Nanobody variants against a DUF2577 domain-containing protein

An aspartate sits in a loop of the target, a DUF2577 domain-containing protein from Bacilli, and the backbone of the starting nanobody's CDR2 loop gathers around it. The neighbouring strands offer more acidic side chains and a hydrophobic patch.

Target sequence: MDQYLTIEKFNKLLTKWNGKKVRVVKQEIDDCDELIIDLRAVTYESNPHRLDEYTPLHSLQLNGTGQVENSAQNMEQLPSSVYEIPLEDSSLYQFDGSRFSLTTDRGIYTIEVIE

Starting nanobody: EVQLVESGGGLVQPGGSLRLSCAASGFRSSNNSMSWVRQAPGKGLEWVATIGHIKGRTDYVDSVKGRFTISRDNAKKSLYLQMNSLRAEDTAVYYCAKIFSFLNEIAYRGQGTLVTVSS

Computed backbone of the complex, before any changes:
């Protein structure tokens, strides 16, 4: 079985891709969201003293300019500069040398360089 | 270009019904959940309903459950909202929307269609 990473090691490896263009995909049965980010920074947020349970204890923030491809293969810029992945206690983190994967209860996120 | 165009709004009496339509085009991927959101006069945007692409799972804000039905026709790239038992508080501009799962914001919406529920 391939080893899973700690969130600390996952974040350390992912930050090596700062300055690169990455494709991020969230896939679930009834929805697939895909975007391209000119990645400037990766930050990790911990909220150990949250006031309620609906705020995620941890989140991964992808800072950069986000774009989506339309059906004519043109890129349309999104308004946000921060894209957030809420992390669950059960989340699993993998890197296979070319693709990061985050497996959550709600879907699978993948991140890969497209340069 | 991604385009969302709503239609079907109008003036209707309390207890009446109205069916909203949305024509969607320009999305690269077909596997998009789609939503209706609304904005009452002087209020912020309120999420109303969402429908998935493959299995078509639906979810609704509590205030419309049992009265509104979201549906889609993937071949026509169309989204619908059947609104029954309308109330004055349903008065709003209704938008067809794509809500991006990485954001707290709407990625795309149309220009909206006005629904007025008044006696």
């Amino acid at each position: 079985m391939d080893q899973y990473l700690t969130i600390e090691k996952f974040n350390k490896l992912l930050t090596k891709w700062n300055g690169k263009k990455v494709r991020v995909v969230k896939q679930e049965i009834d929805d697939c969201d895909e975007l391209i980010i000119d990645l400037r920074a990766v930050t990790y947020e911990s909220n150990p003293h949250r006031l309620d349970e609906y705020t995620p204890l941890h989140s991964l923030q992808l800072n950069g300019t986000g774009q989506v491809e339309n059906s004519a293969q043109n890129m349309e810029q999104l308004p946000s500069s921060v894209y957030e992945i809420p992390l669950e206690d059960s989340s699993l983190y993998q890197f296979d040398g070319s693709r990061f994967s985050l497996t959550t209860d709600r879907g699978i996120y993948t991140i890969e360089v497209i340069e | 270009e991604v385009q969302l165009v709503e239609s079907g709004g109008g003036l209707v009496q309390p207890g009446g019904s109205l069916r909203l339509s949305c024509a969607a085009s320009g999305f690269r991927s077909s596997n998009n959940s789609m939503s209706w959101v609304r904005q009452a006069p002087g209020k912020g945007l309120e999420w109303v309903a969402t429908i998935g692409h493959i299995k078509g799972r639906t979810d609704y804000v509590d205030s419309v459950k049992g009265r509104f039905t979201i549906s889609r026709d993937n071949a026509k790239k169309s989204l619908y909202l059947q609104m029954n038992s309308l109330r004055a508080e349903d008065t709003a501009v209704y938008y067809c929307a794509k809500i991006f799962s990485f954001l707290n914001e709407i990625a795309y919406r149309g220009q909206g269609t006005l629904v007025t529920v008044s006696s």

All structures and binding effects here are computed, and none is measured at the bench. Numbering runs sequentially along each chain, without an antibody scheme.

The loop aspartate is target D30. Beside it, the binder's CDR1 pairs with the backbone of target C32, while CDR3 lies over target D33, L35 and Y83. Each round modifies the best design so far and is compared with it.

Round 1. With R28→Y and L103→V, the binder is predicted to hold the target less firmly. In CDR1, R28 forms salt bridges with target E34 and E69, which a neutral tyrosine cannot do. In CDR3, valine offers target Y83 less surface than leucine. The variant cannot be placed reliably, so both explanations are inferences, and the starting design stays.

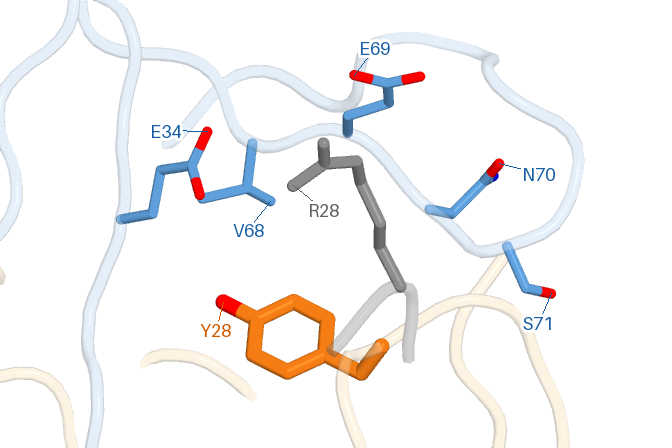
R28→Y on the earlier design's pose near target E34, E69 and N70, with the old side chain gray, the new one orange and target residues blue. The close-ups each come from a single predicted structure, whose polar contacts are dashed; only those that persist from model to model count as bonds in the text.

Round 2. Binding is evaluated for F27→Q and F102→M, which are predicted to hurt it. Binder F27 only grazes target S71, but F102 in CDR3 nestles among target V24, K26, D33, L35, Y83 and Y109. Flexible methionine may fill that patch less well than a flat ring, though no dependable structure confirms this.

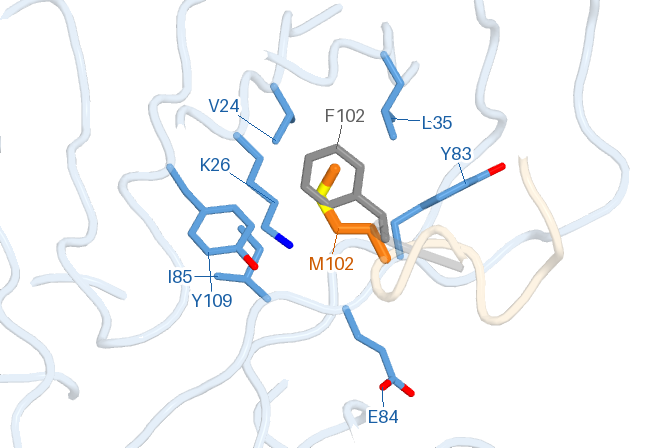
F102→M among target V24, K26, L35, Y83 and Y109.

Round 3. When K98→N and S101→K go into CDR3, predicted affinity falls. Binder K98 pairs its charge with target D31 and D33, and binder S101 hydrogen-bonds to that same D33. The new arrangement is uncertain, but a lysine at 101 apparently does not make up for what is removed.

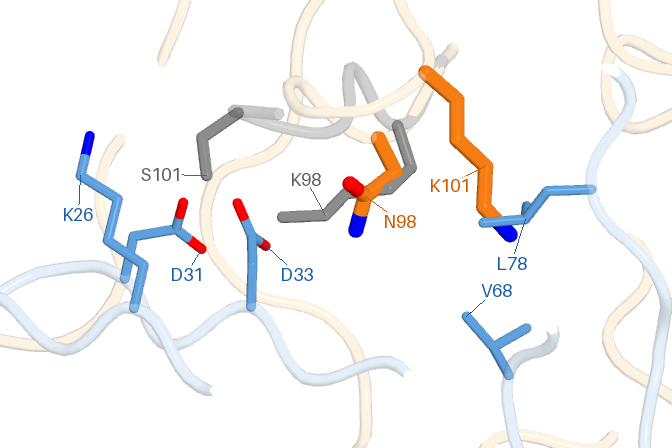
S101→K and K98→N on the earlier pose, near target K26, D31 and D33.

Round 4. One would expect the variant with I54→Y and A107→L to bind far more tightly than the best design so far. Position 54 in CDR2 keeps its backbone hydrogen bond to target D30, and position 107 in CDR3 still only brushes target L78. Elsewhere, binder S101 settles against target D33, and binder F102 reaches target I85. Contacts at the replaced positions do not explain so large a gain. Both replacements carry forward.

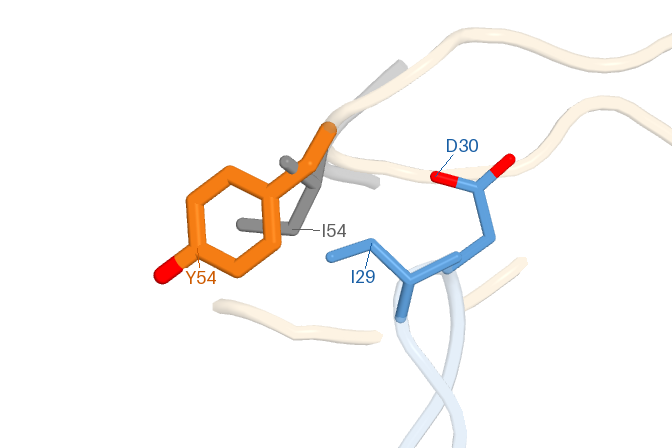
I54→Y beside target I29 and D30.

Round 5. With H53→N and Y108→R, the modelled binder holds the target much less firmly and has no well-defined placement. H53 in CDR2 bonds to target D30 through its backbone, while Y108 in CDR3 only skims target V68 and E76. Asparagine could make the same backbone bonds, so these contacts leave the loss unexplained.

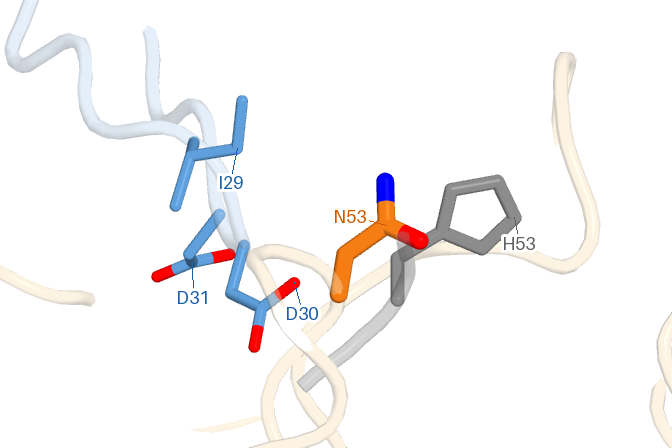
H53→N on the earlier pose, beside target I29, D30 and D31.

Round 6. Binding is computed for S101→K and L103→F, which hurt it badly. Binder S101 fits against target K26 and D33, where a long lysine may be crowded and repelled by K26. Phenylalanine adds bulk where binder L103 meets target Y83. The modelled complex is too uncertain to test either idea.

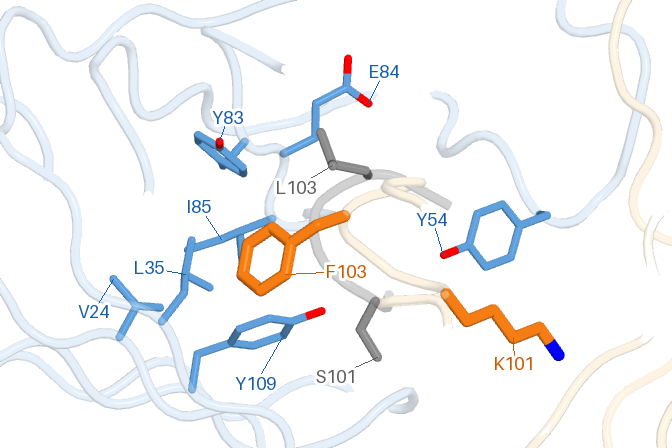
S101→K and L103→F with target V24, L35, Y83 and E84.

Round 7. Putting N32→Y and L103→T into the binder raises its predicted affinity. N32 in CDR1 lightly touches target D30 through D33, and tyrosine keeps only the light contact with D30 and D31. Threonine rests on target Y83 as leucine does. The contacts give no clear reason for the gain, and both replacements are kept.

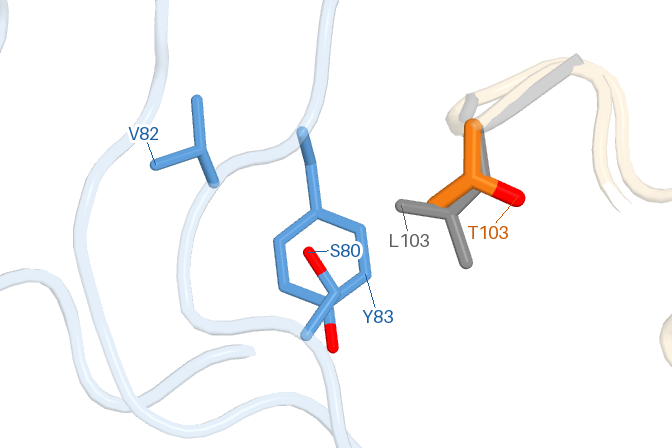
L103→T near target S80, V82 and Y83.

Round 8. The variant with K55→N and S101→Y is expected to bind far more weakly. K55 in CDR2 lies along target I29, which the shorter asparagine may cover poorly. Tyrosine is probably too large for the serine's place against target K26 and D33, although the variant yields no trustworthy structure.

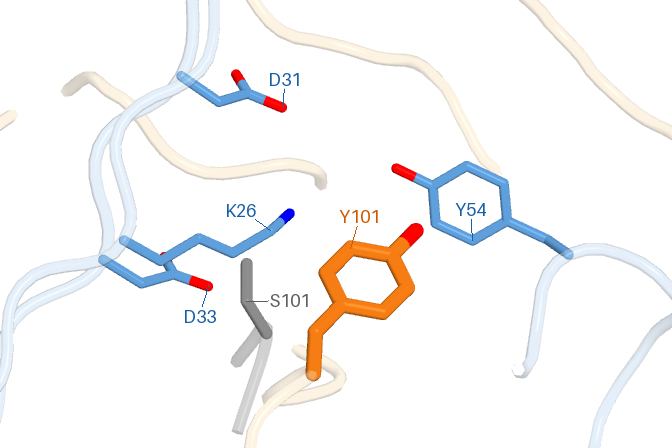
S101→Y near target K26, D31 and D33.

Round 9. With N31→S and K55→T, the binder is predicted to hold the target more firmly. In CDR1, the N31 side chain bonds to the backbone of target D31; serine bonds to that of C32 as well. Binder T55 keeps the contact with target I29 and adds packing and a side-chain hydrogen bond to target D30.

Nearby, binder S29 gains a bond to the backbone of target C32, and binder S33 trades its side-chain bond to target D31 for bonds to the D30 backbone. Binder G26 loses its bonds to target S71. Short hydroxyl side chains plausibly allow a closer fit around the target loop, and both replacements carry forward.

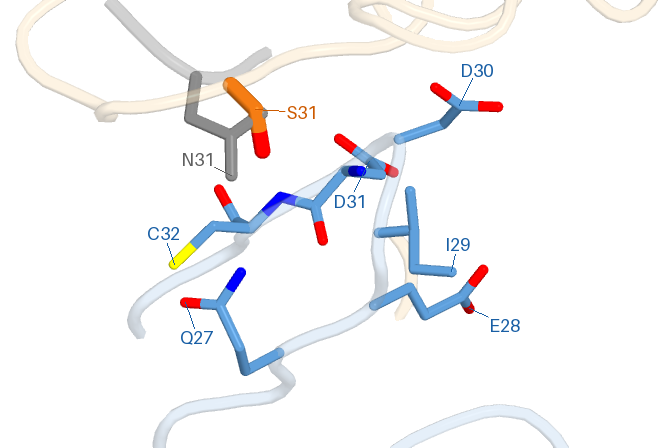
N31→S alongside target Q27 through C32.

Round 10. Binding is evaluated for H53→N and R57→G, which are predicted to hurt it greatly. Binder N53 keeps the backbone pairing with target D30 but loses the histidine's packing and the backbone bond to the D30 side chain. Position 57 in CDR2 remains marginal. Binder S29, S31 and S33 also lose bonds to the target backbone, suggesting that the disturbance spreads to CDR1.

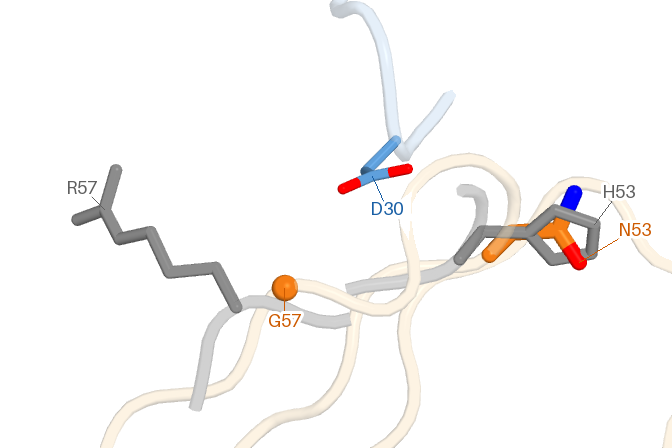
H53→N and R57→G around target D30.

Round 11. When S31→D and F102→M enter the binder, predicted affinity falls steeply and no clear binding geometry emerges. Aspartate puts a negative charge where the serine bonds to the backbone of target D31 and C32, in an already acidic stretch. Methionine again takes the ring out of the hydrophobic patch. Either could account for the drop.

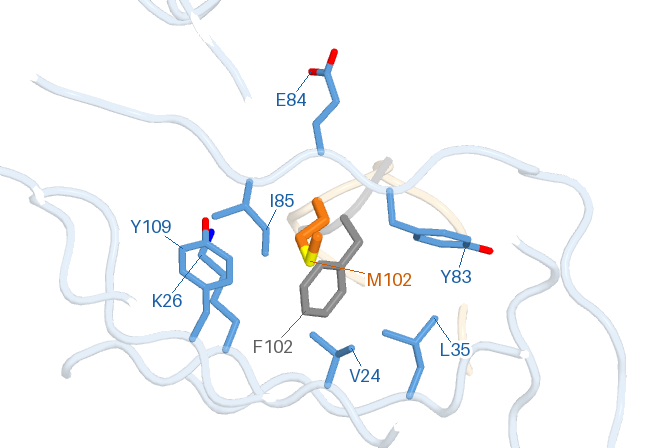
F102→M with target V24, L35, Y83, I85 and Y109.

Round 12. One would expect S31→Y with T103→L to bind much more weakly than the best design so far. Binder Y31 keeps its backbone pairing with target C32 but loses the serine's side-chain bonds, and binder S33 and H53 each lose some contact with target D30. Leucine still meets target Y83, so the contacts point toward position 31, though the restored leucine may also contribute.

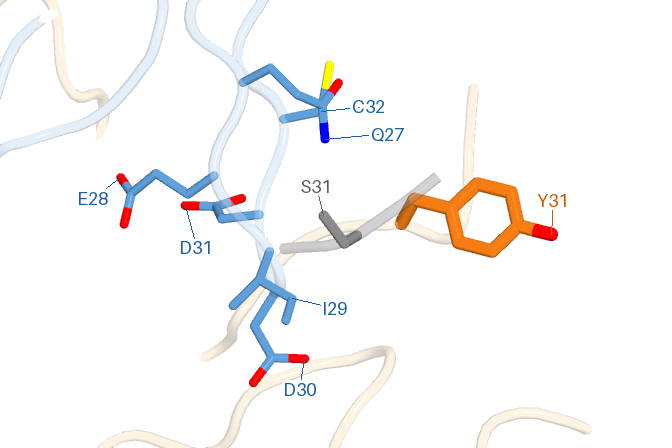
S31→Y alongside target Q27 through C32.

Round 13. With H53→G and T55→S, the modelled binder holds the target far less firmly. Binder S55 preserves the hydrogen bonds to target D30 but, lacking threonine's methyl group, no longer presses against I29 or D30. Glycine retains only the backbone pairing with target D30. This loop appears to need side-chain packing as well as hydrogen bonds.

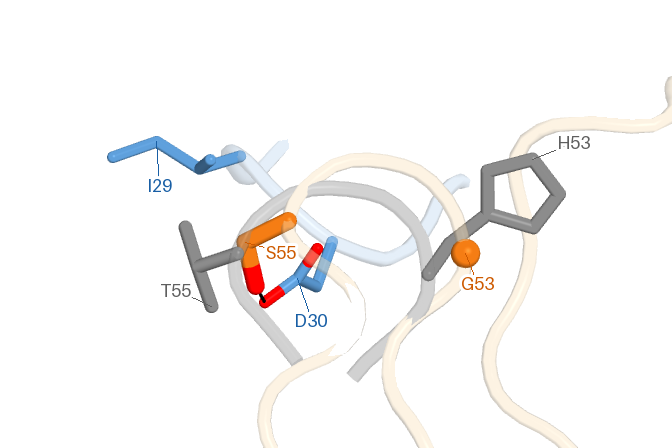
T55→S and H53→G beside target I29 and D30.

Round 14. Binding is computed for R28→E and T103→F, which hurt it severely. Binder R28 forms a salt bridge with target E69, so reversing its charge probably turns attraction into repulsion. Phenylalanine may also crowd target Y83, where the threonine rests. The variant's own contacts cannot be assigned with confidence.

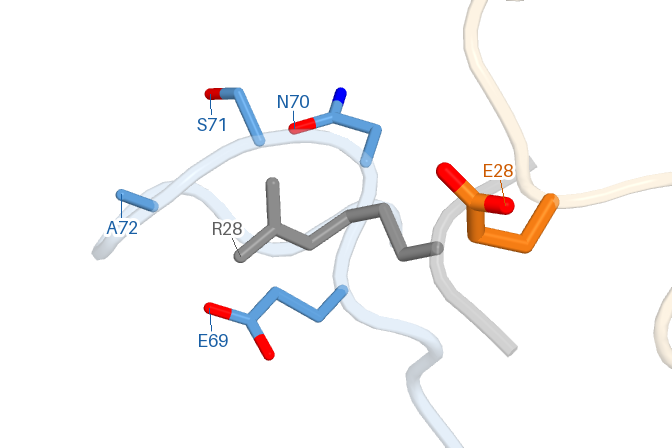
R28→E on the earlier pose, near target E69, N70 and S71.

Round 15. Putting R28→K and T55→H into the binder lowers its predicted affinity. Lysine keeps the positive charge and forms salt bridges with target E34 and E69. Histidine still covers target I29 but loses threonine's packing and side-chain bond to target D30, while binder S33 releases the D30 backbone. The looser hold on this loop seems the likelier cause.

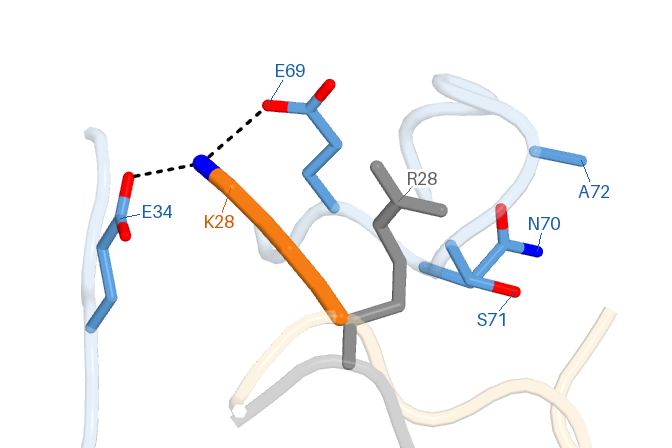
R28→K near target E34, E69 and N70.

Round 16. The variant with S30→Y and T103→K is expected to bind far more weakly, and its position on the target is unresolved. Binder S30 in CDR1 has no lasting target contact, so tyrosine might act through bulk or loop shape. A long, charged lysine may sit less well than threonine against target Y83.

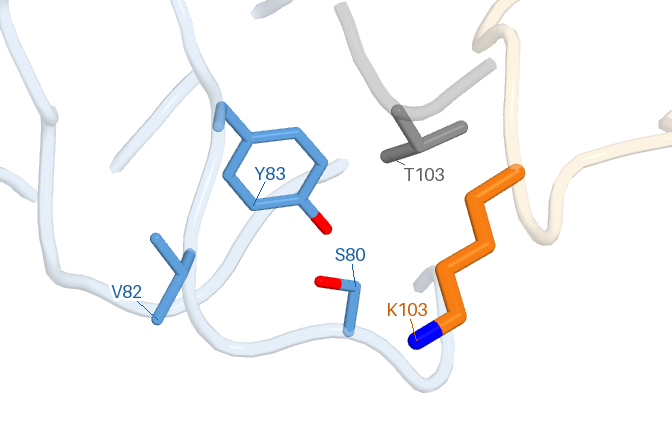
T103→K on the earlier pose, near target S80, V82 and Y83.

Round 17. With I99→T and S101→T, the binder is predicted to hold the target much less firmly. Binder S101 hydrogen-bonds to target K26 and D33 at close quarters, where even an added methyl group may not fit. Binder I99 hardly reaches target D33 but could support the shape of CDR3. No reliable structure separates these possibilities.

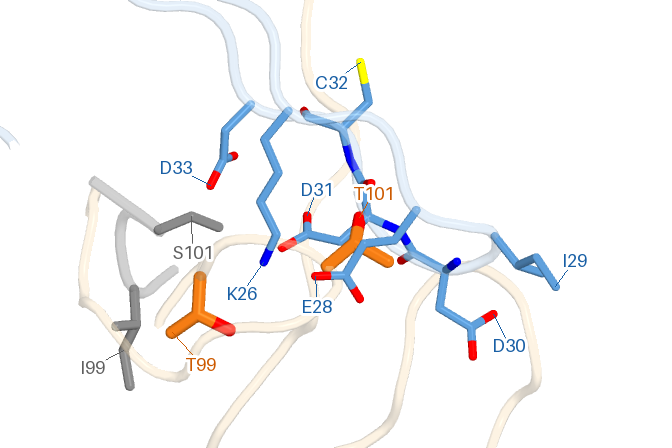
S101→T and I99→T on the earlier pose, near target K26, D31 and D33.

The best design overall comes from round 9 and is predicted to bind far better than the start. It carries N31→S, N32→Y, I54→Y, K55→T, L103→T and A107→L.

Final nanobody: EVQLVESGGGLVQPGGSLRLSCAASGFRSSSYSMSWVRQAPGKGLEWVATIGHYTGRTDYVDSVKGRFTISRDNAKKSLYLQMNSLRAEDTAVYYCAKIFSFTNEILYRGQGTLVTVSS

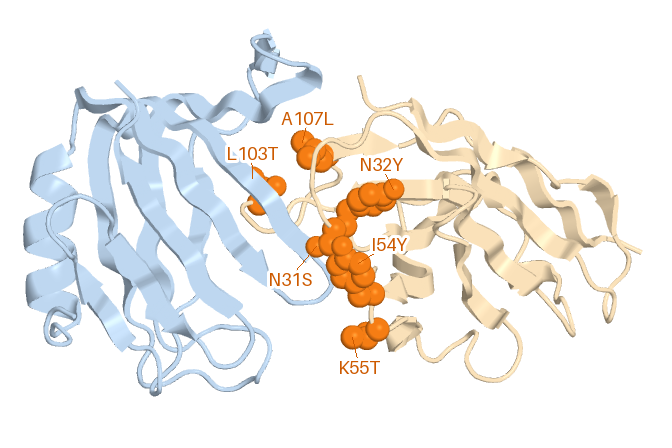
The final complex, with the target pale blue, the binder pale orange and side chains that differ from the start as orange spheres.

Because every replacement comes paired with another, preferences at single positions are inferred. Around target I29 to C32, the predictions favor backbone hydrogen bonding supported by closely fitting binder side chains: serine at 31, histidine at 53 and threonine at 55. In CDR3, they favor a positive K98 facing target D31 and D33, a small hydroxyl at 101, and an aromatic F102 on the hydrophobic patch, with F100 packing alongside. They also favor a compact threonine at binder 103 against target Y83, and arginine at binder 28 opposite target E69.

The predictions disfavor binders that bring negative charge to the target's acidic residues, enlarge position 31 or 101, trim the side chains that enclose target D30, or give up the ring at 102.